Biochemist: The target is a YlbF family regulator from Oscillospiraceae: MADLMEMAKQLGKELQKDERYLAFQKATLDNDNDTELQTLIADFNQKRLDLSNAEDSGEEDTDRLAALNDSVQETYSKIMSRQSMIDYQAARARFEQLLDGINRVIAMSAAGQDPDSYDPNAIAGGCSGNCSGCAGCC

The starting minibinder is: SSPFLFPFSANSPYDRFLFAQRLEEVVRRYVRRNPHSPSSRALIRLIKAAFYSRDNPEVFTRLARPAARILRAGAPDDAELAELVRRQ

Modelled complex:
């Protein structure tokens, strides 16, 4: 009879061998190696700080505030349009779905339900990114 | 209710970036819909804390769990938001 903690450790080891985990690790590395992405993220952070400081100080030049905001949004759009970041988000989503499924099976078992009754098509709050308060977003 | 976007990754600068941006979006939507709420000033400060969390995994960790509840709910509770800001 297997110790539950030993089974959990084995699950963790198998998780690290899973193609979804490995794809997510690769997508992370591709982001790390995308030097333009790193520049864009640093630019965004500085621009966001500049905008925040202008807002906090009560900047009166509304054209300058609008220009700062437009610059922040432009940089954000460039970040989100990079293929490495698109691939990262897709790989992250697939790995997150795996983890969510595992957690749901465990939660069902803890609630006294049959873990074999798990239905991956019953998407009740497991979807990432499309649950901004909208029902039926999956 | 949306799932938690970052279940494991306070150590990922990309997750911190994505989370902070998503939280800012939720907070700005709340402030637009509730311009006279007592929580609006506190939520503006929360946006600032979320920005700093982009570069600081420890700040992100303290924000991530309660903010994930807010993102899953889609409509932040004023008491929860006030508590989150107070803890920062």
């Amino acid at each position: 009879m297997a110790d539950l903690m030993e089974m959990a450790k084995q699950l963790g080891k198998e998780l690290q061998k899973d193609e979804r985990y490995l794809a997510f690790q690769k997508a992370t590395l591709d982001n790390d190696n995308d030097t333009e992405l790193q520049t864009l993220i640093a630019d965004f952070n500085q621009k966001r700080l500049d905008l925040s400081n202008a807002e906090d100080s009560g900047e009166e030049d509304t054209d300058r505030l609008a220009a700062l905001n437009d610059s922040v949004q432009e940089t954000y759009s460039k970040i989100m349009s990079r293929q490495s970041m698109i691939d990262y988000q897709a790989a992250r989503a697939r790995f997150e779905q795996l983890l969510d499924g595992i957690n749901r099976v465990i939660a069902m078992s803890a609630a006294g339900q049959d873990p074999d009754s798990y239905d991956p098509n019953a998407i009740a709050g497991g979807c990432s990114g499309n649950c901004s308060g909208c029902a039926g977003c999956c | 209710s949306s799932p938690f976007l970052f279940p494991f990754s306070a150590n990922s600068p990309y997750d911190r970036f994505l989370f902070a941006q998503r939280l800012e979006e939720v907070v700005r939507r709340y402030v637009r819909r509730n311009p006279h709420s007592p929580s609006s000033r506190a939520l503006i400060r929360l946006i600032k804390a979320a920005f700093y969390s982009r570069d600081n995994p420890e700040v992100f960790t303290r924000l991530a769990r309660p903010a994930a509840r807010i993102l899953r709910a889609g409509a932040p509770d004023d008491a929860e938001l006030a508590e989150l800001v107070r803890r920062q």

Structural biologist: All structures and outcomes here are computational predictions, judged at the binding interface rather than measured.

Biochemist: What does Y14A+E24D do? In the binder's first helix, Tyr14 contacts target Asn31, Ile41 and Tyr88 and hydrogen-bonds to Asp32 and Gln38, while binder Glu24 pairs with target Arg48.

Structural biologist: The modelled interface improves, making this the template. Ala14 sits against target Met85 and Tyr88, and Asp24 keeps the salt bridge. The binder shifts, bringing its Phe17 onto target Ile41. Removing the bulky ring may permit a better fit, though either edit could be responsible.

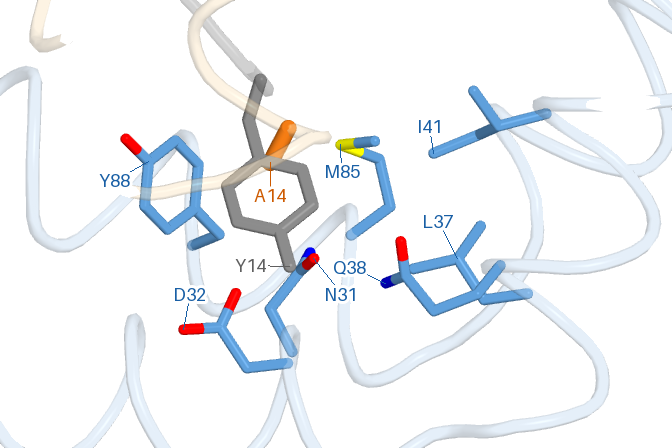
Y14A near target Asp32, Gln38, Met85 and Tyr88, with the old side chain gray, the new one orange and target residues blue. Throughout, dashed lines are the polar contacts of just the one model drawn; a bond that most other predictions lack is treated as absent in the text.

Biochemist: And P3S+I44R+R54A? Binder Pro3 grazes target Asn103, binder Ile44 grazes target Ser52 and Asp56, and the binder's loop residue Arg54 has no steady partner.

Structural biologist: The modelled interface is essentially unchanged, so the template stays. Ala54 meets target Asn45, but Ser3 only brushes the target and Arg44 finds no partner, suggesting peripheral changes.

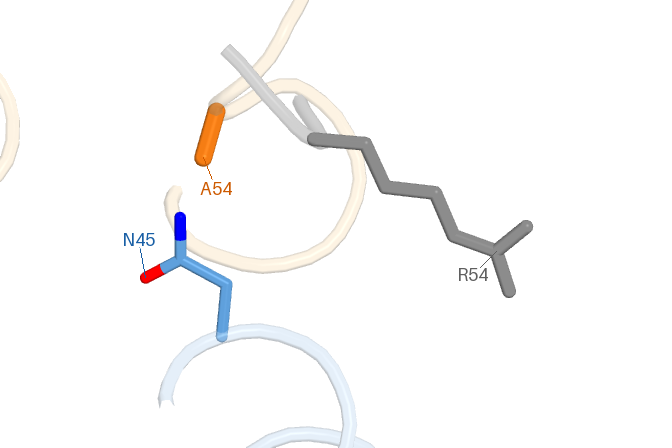
R54A beside target Asn45, with the old binder overlaid on the new pose.

Biochemist: What about A20L+I44K+F51Y? Binder Ala20 has no steady contact, Ile44 hardly any, and Phe51, in the second helix, lies against target Phe44 and Arg48.

Structural biologist: This improves the modelled interface, and all three edits enter the template. Tyr51 spans target Phe44, Asn45, Arg48 and Leu49, while Leu20 and Lys44 make no lasting contact. A ring with a polar tip plausibly suits that mixed surface, although its contribution isn't isolated.

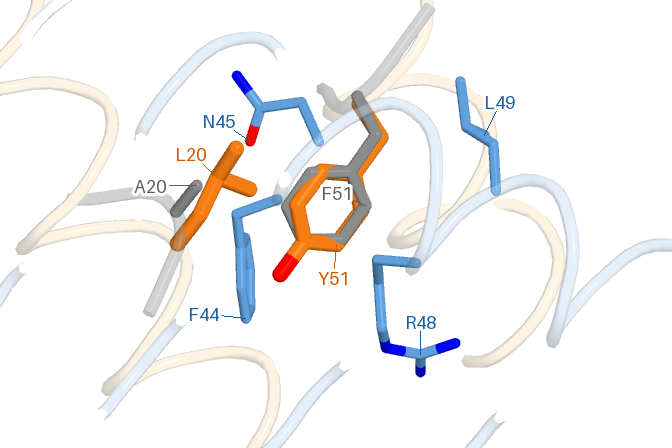
F51Y and A20L, with target Phe44, Asn45, Arg48 and Leu49.

Biochemist: How does F4E+P13K fare? Binder Phe4 has no stable contact, and Pro13, early in the first helix, skims target Asp32 and Gln38.

Structural biologist: The modelled interface deteriorates. Glu4 is unengaged, and Lys13 forms no salt bridge with target Asp32. Contacts don't explain the decline; proline may help shape the helix's start.

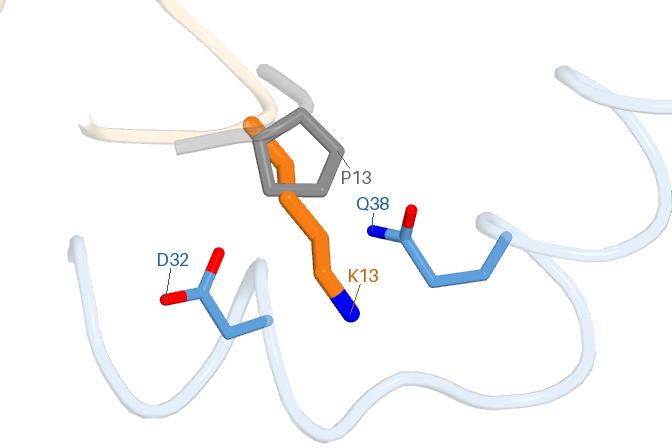
P13K beside target Asp32 and Gln38.

Biochemist: And P13K+A42L+A64S? It replaces the same proline, plus two binder alanines with no steady target contact.

Structural biologist: Again the modelled interface deteriorates. Lys13 only skims the target, and the other two stay unengaged. New hydrogen bonds appear elsewhere, but binder Phe6 leaves target Arg92. Suspicion falls on the shared P13K.

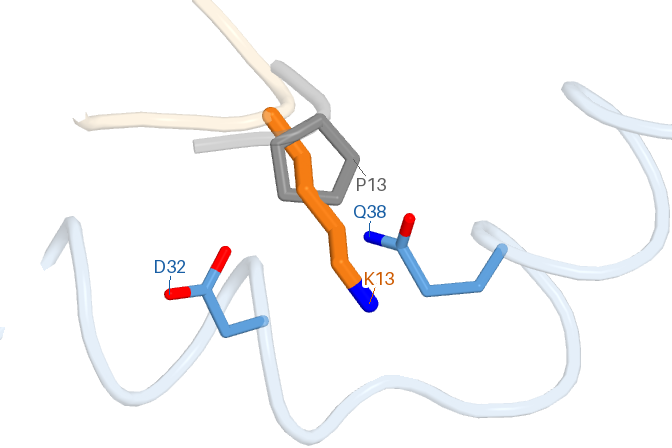
P13K with target Asp32 and Gln38.

Biochemist: What of P7K+P13T+D15Y? Besides Pro13, it replaces the binder's unengaged Pro7 and its Asp15, which hydrogen-bonds to target Tyr88.

Structural biologist: The modelled interface holds level, and the template stands. Lys7 stays free, Thr13 contacts target Gln38 and Ile41, and Tyr15 trades the hydrogen bond for packing on target Arg92. The pose shifts, and gains may offset losses. Proline is evidently not indispensable.

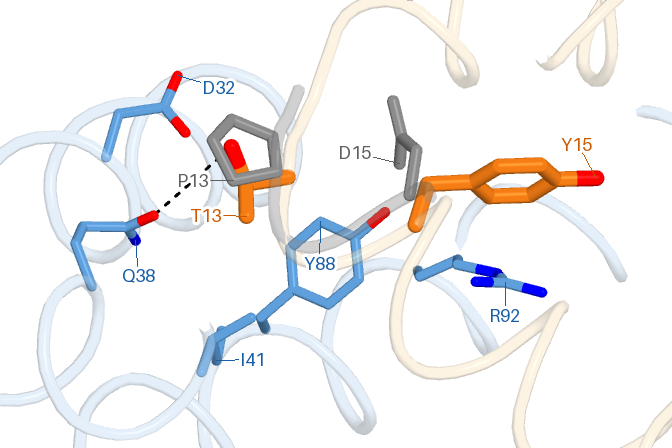
P13T and D15Y among target Gln38, Ile41, Tyr88 and Arg92.

Biochemist: Next is F6L+K48Y+Y51F. Binder Phe6 rests on target Arg92 and Glu96, and Tyr51 on the patch around target Asn45. Binder Lys48 touches target Ser52, hydrogen-bonds to Asn53 and forms a salt bridge with Asp56.

Structural biologist: The pose moves and the modelled interface deteriorates. Leu6 adds target Phe24 and Phe95, and Phe51 keeps the same neighbours. Tyr48 retains the hydrogen bond but loses the salt bridge, a possible cost that extra packing doesn't repay.

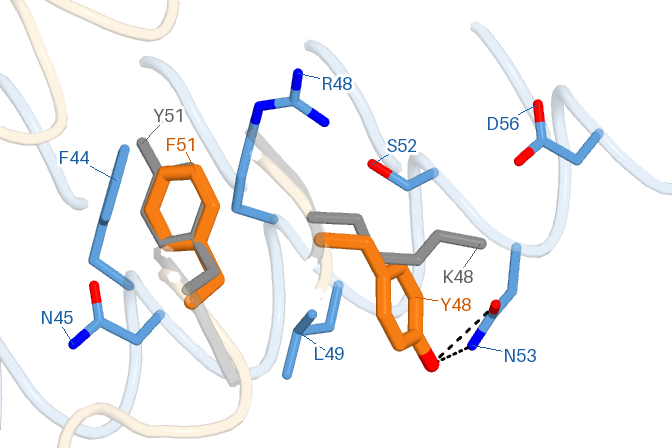
Y51F and K48Y near target Asn45, Leu49, Asn53 and Asp56.

Biochemist: What happens with P13K+F19A? Binder Pro13 lightly touches target Asp32 and Gln38, and Phe19 has no steady contact.

Structural biologist: The modelled interface deteriorates, with little change in either position's contacts. Lys13 recurs in these setbacks and looks unsuitable, though it never appears alone.

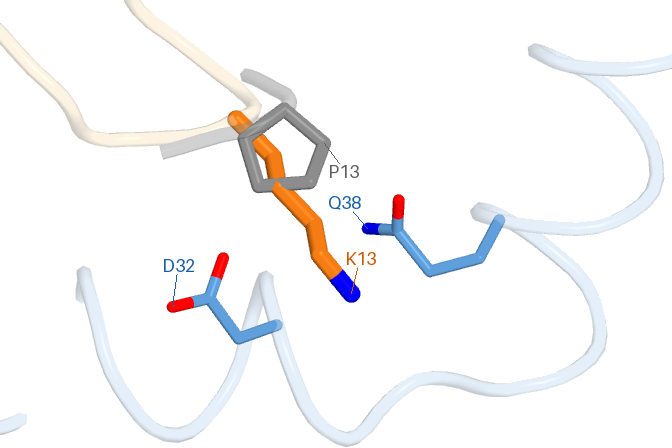
P13K next to target Asp32 and Gln38.

Biochemist: And S9N+S12N+K48M? In the binder's opening loop, Ser9 brushes target Phe24, and Ser12 brushes Thr28, Asp32 and Tyr88. Binder Lys48 holds target Asn53 and Asp56.

Structural biologist: Here the modelled interface deteriorates sharply. Neither asparagine gains a firm contact, Met48 keeps only target Ser52, and binder Phe8 leaves target Leu99. Methionine approximates lysine's shape without its charge, so losing both polar links probably contributes.

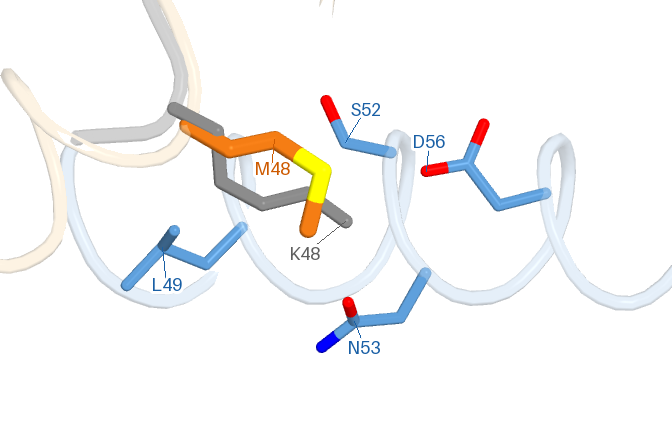
K48M facing target Ser52, Asn53 and Asp56.

Biochemist: How about L18F+D78V? Binder Leu18 nestles among target Met80, Met85, Tyr88 and Gln89; binder Asp78, in the fourth helix, has no steady partner.

Structural biologist: The modelled interface deteriorates. Phe18 keeps those neighbours and Val78 stays free, but binder Phe8 loses target Leu99 and binder Tyr51 loses target Phe44. The ring may disturb the fit elsewhere.

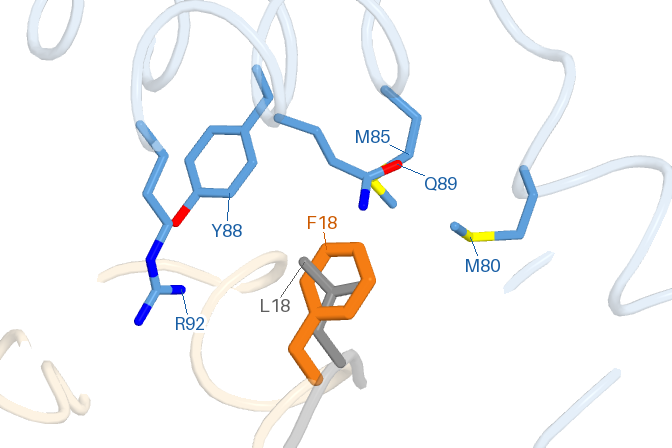
L18F among target Met80, Met85, Tyr88 and Gln89.

Biochemist: And A14M+Y51F? Binder Ala14 touches target Tyr88, while binder Tyr51 covers target Phe44, Asn45, Arg48 and Leu49.

Structural biologist: A large deterioration of the modelled interface follows. Met14 adds target Asn31 and Met85, but Phe51 loses target Asn45, and binder Leu18 loses target Gln89. Both edits undo features of earlier gains, consistent with a preference for a small residue 14 and a hydroxyl at 51.

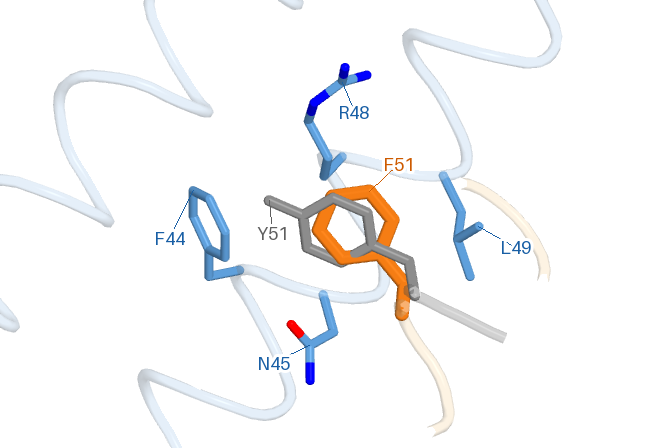
Y51F with target Phe44, Asn45, Arg48 and Leu49.

Biochemist: What does S9F+K48I give? Binder Ser9 grazes target Phe24, and binder Lys48 bonds with target Asn53 and Asp56.

Structural biologist: The modelled interface deteriorates as the binder shifts. Phe9 only grazes target Arg92, and Ile48 retains just target Ser52. A hydrophobic side chain cannot replace lysine's polar bonds, which may be part of the cost.

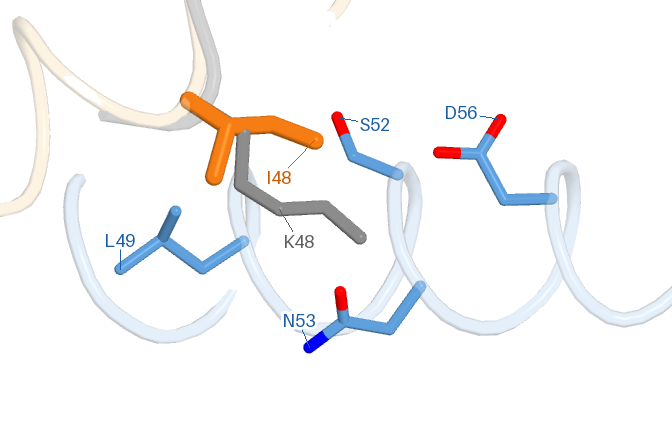
K48I near target Ser52, Asn53 and Asp56.

Biochemist: And S12N+L18A+R54F? Binder Ser12 skims target Thr28, Asp32 and Tyr88, binder Leu18 fills the site by target Met80 and Met85, and binder Arg54 now touches target Asn45.

Structural biologist: The modelled interface comes out about the same, leaving the template in place. Ala18 gives up leucine's packing, but in a shifted pose Asn12 reaches target Thr28 and Phe54 reaches target Ile41, perhaps compensating.

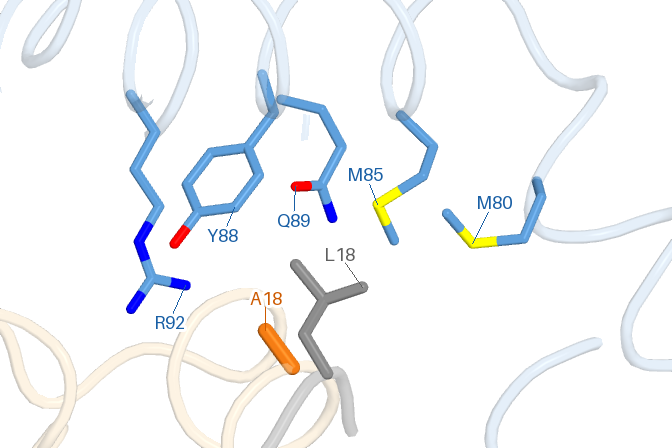
L18A with target Met80, Met85, Tyr88 and Arg92.

Biochemist: What about L18Y+K48R? Binder Leu18 contacts target Met80, Met85, Tyr88 and Gln89, and binder Lys48 links to target Asn53 and Asp56.

Structural biologist: The modelled interface deteriorates, and the pose changes. Tyr18 leaves the methionines to lie on target Tyr88 and Arg92. The binder's Arg48 keeps the salt bridge but hydrogen-bonds to target Ser52 instead of Asn53. Either tyrosine fits poorly, or charge alone is insufficient at 48, or both.

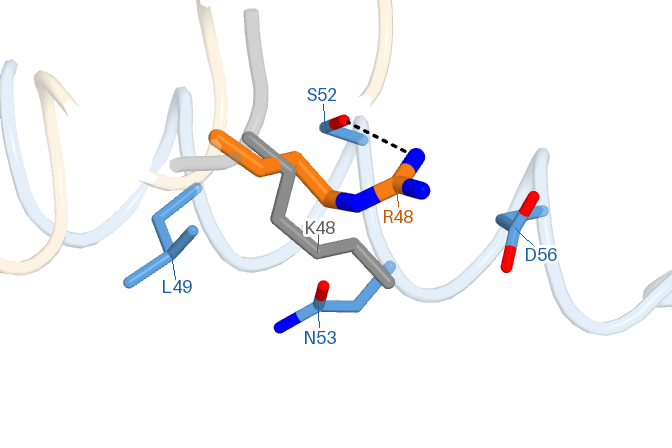
K48R beside target Leu49, Ser52, Asn53 and Asp56.

Biochemist: And F17Y+Q21R? Binder Phe17 sits among target Ile41, Phe44, Tyr76 and Ile79, and binder Gln21 lies against target Phe44 and Tyr76.

Structural biologist: The modelled interface deteriorates greatly. Tyr17 loses target Tyr76, while Arg21 keeps glutamine's partners. Placing a hydroxyl and a charge against this hydrophobic patch is probably costly, though their effects can't be separated.

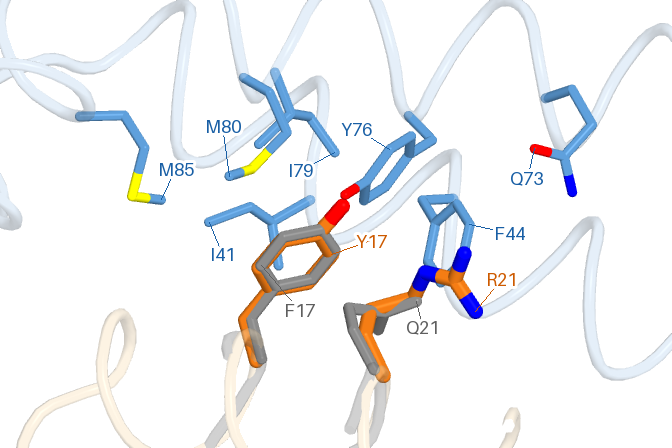
F17Y and Q21R with target Ile41, Phe44, Tyr76 and Ile79.

Biochemist: How does F8Y+L18I do? Binder Phe8 lies on target Phe95 and Leu99, and binder Leu18 on target Met80, Met85, Tyr88 and Gln89.

Structural biologist: There is a steep deterioration in the modelled interface. Tyr8 has no steady contact, and Ile18 loses target Met80 and Tyr88. The hydroxyl may suit the greasy patch poorly, and isoleucine's branching near the backbone may spoil the fit.

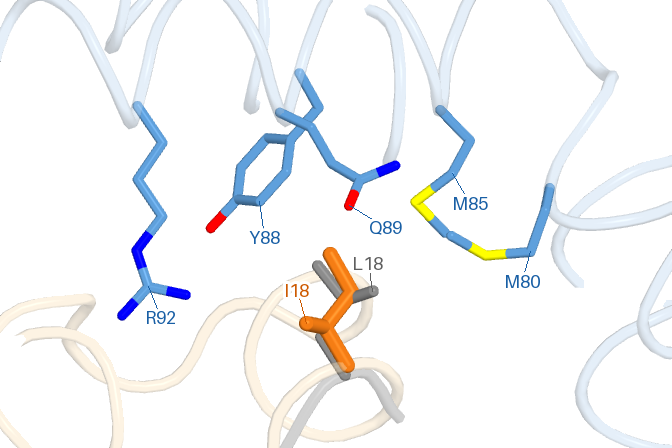
L18I among target Met80, Met85, Tyr88 and Gln89.

Biochemist: Which design is best overall?

Structural biologist: The template carrying Y14A+A20L+E24D+I44K+F51Y. Its interface is confidently predicted and greatly improved over the start: SSPFLFPFSANSPADRFLFLQRLDEVVRRYVRRNPHSPSSRALKRLIKAAYYSRDNPEVFTRLARPAARILRAGAPDDAELAELVRRQ

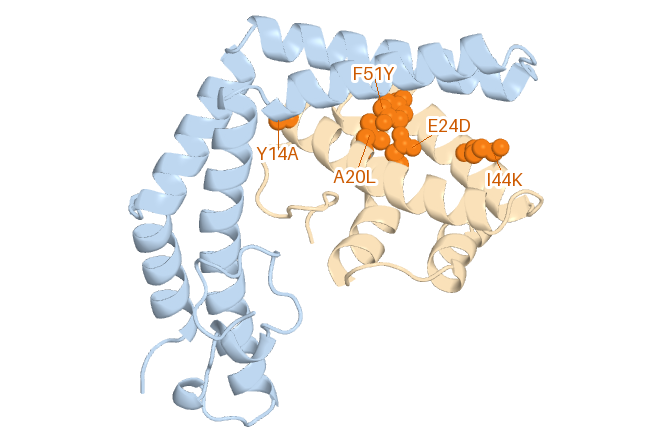
The final complex, with the target pale blue, the binder pale orange and side chains that differ from the start as orange spheres.

Biochemist: What does this target want from a binder?

Structural biologist: The predictions favor a hydrophobic centre with polar edges, though every candidate combines edits, so individual preferences are inferred. Binder Phe17 and Gln21 cover the patch around target Phe44 and Tyr76, binder Leu18 fits by target Met80 and Met85, and binder Phe8 covers target Phe95 and Leu99. Small Ala14 suits the spot beside target Tyr88.

At the edges, the predictions favor an acid at binder 24 for target Arg48, lysine at binder 48 for target Asn53 and Asp56, and tyrosine at binder 51 for the surface around target Asn45 and Leu49.

In the binder, they argue against tyrosine at 8 or 17, lysine at 13, bulk at 14, aromatics or isoleucine at 18, arginine at 21 and replacing Lys48. Extra contacts alone do not assure a better modelled interface.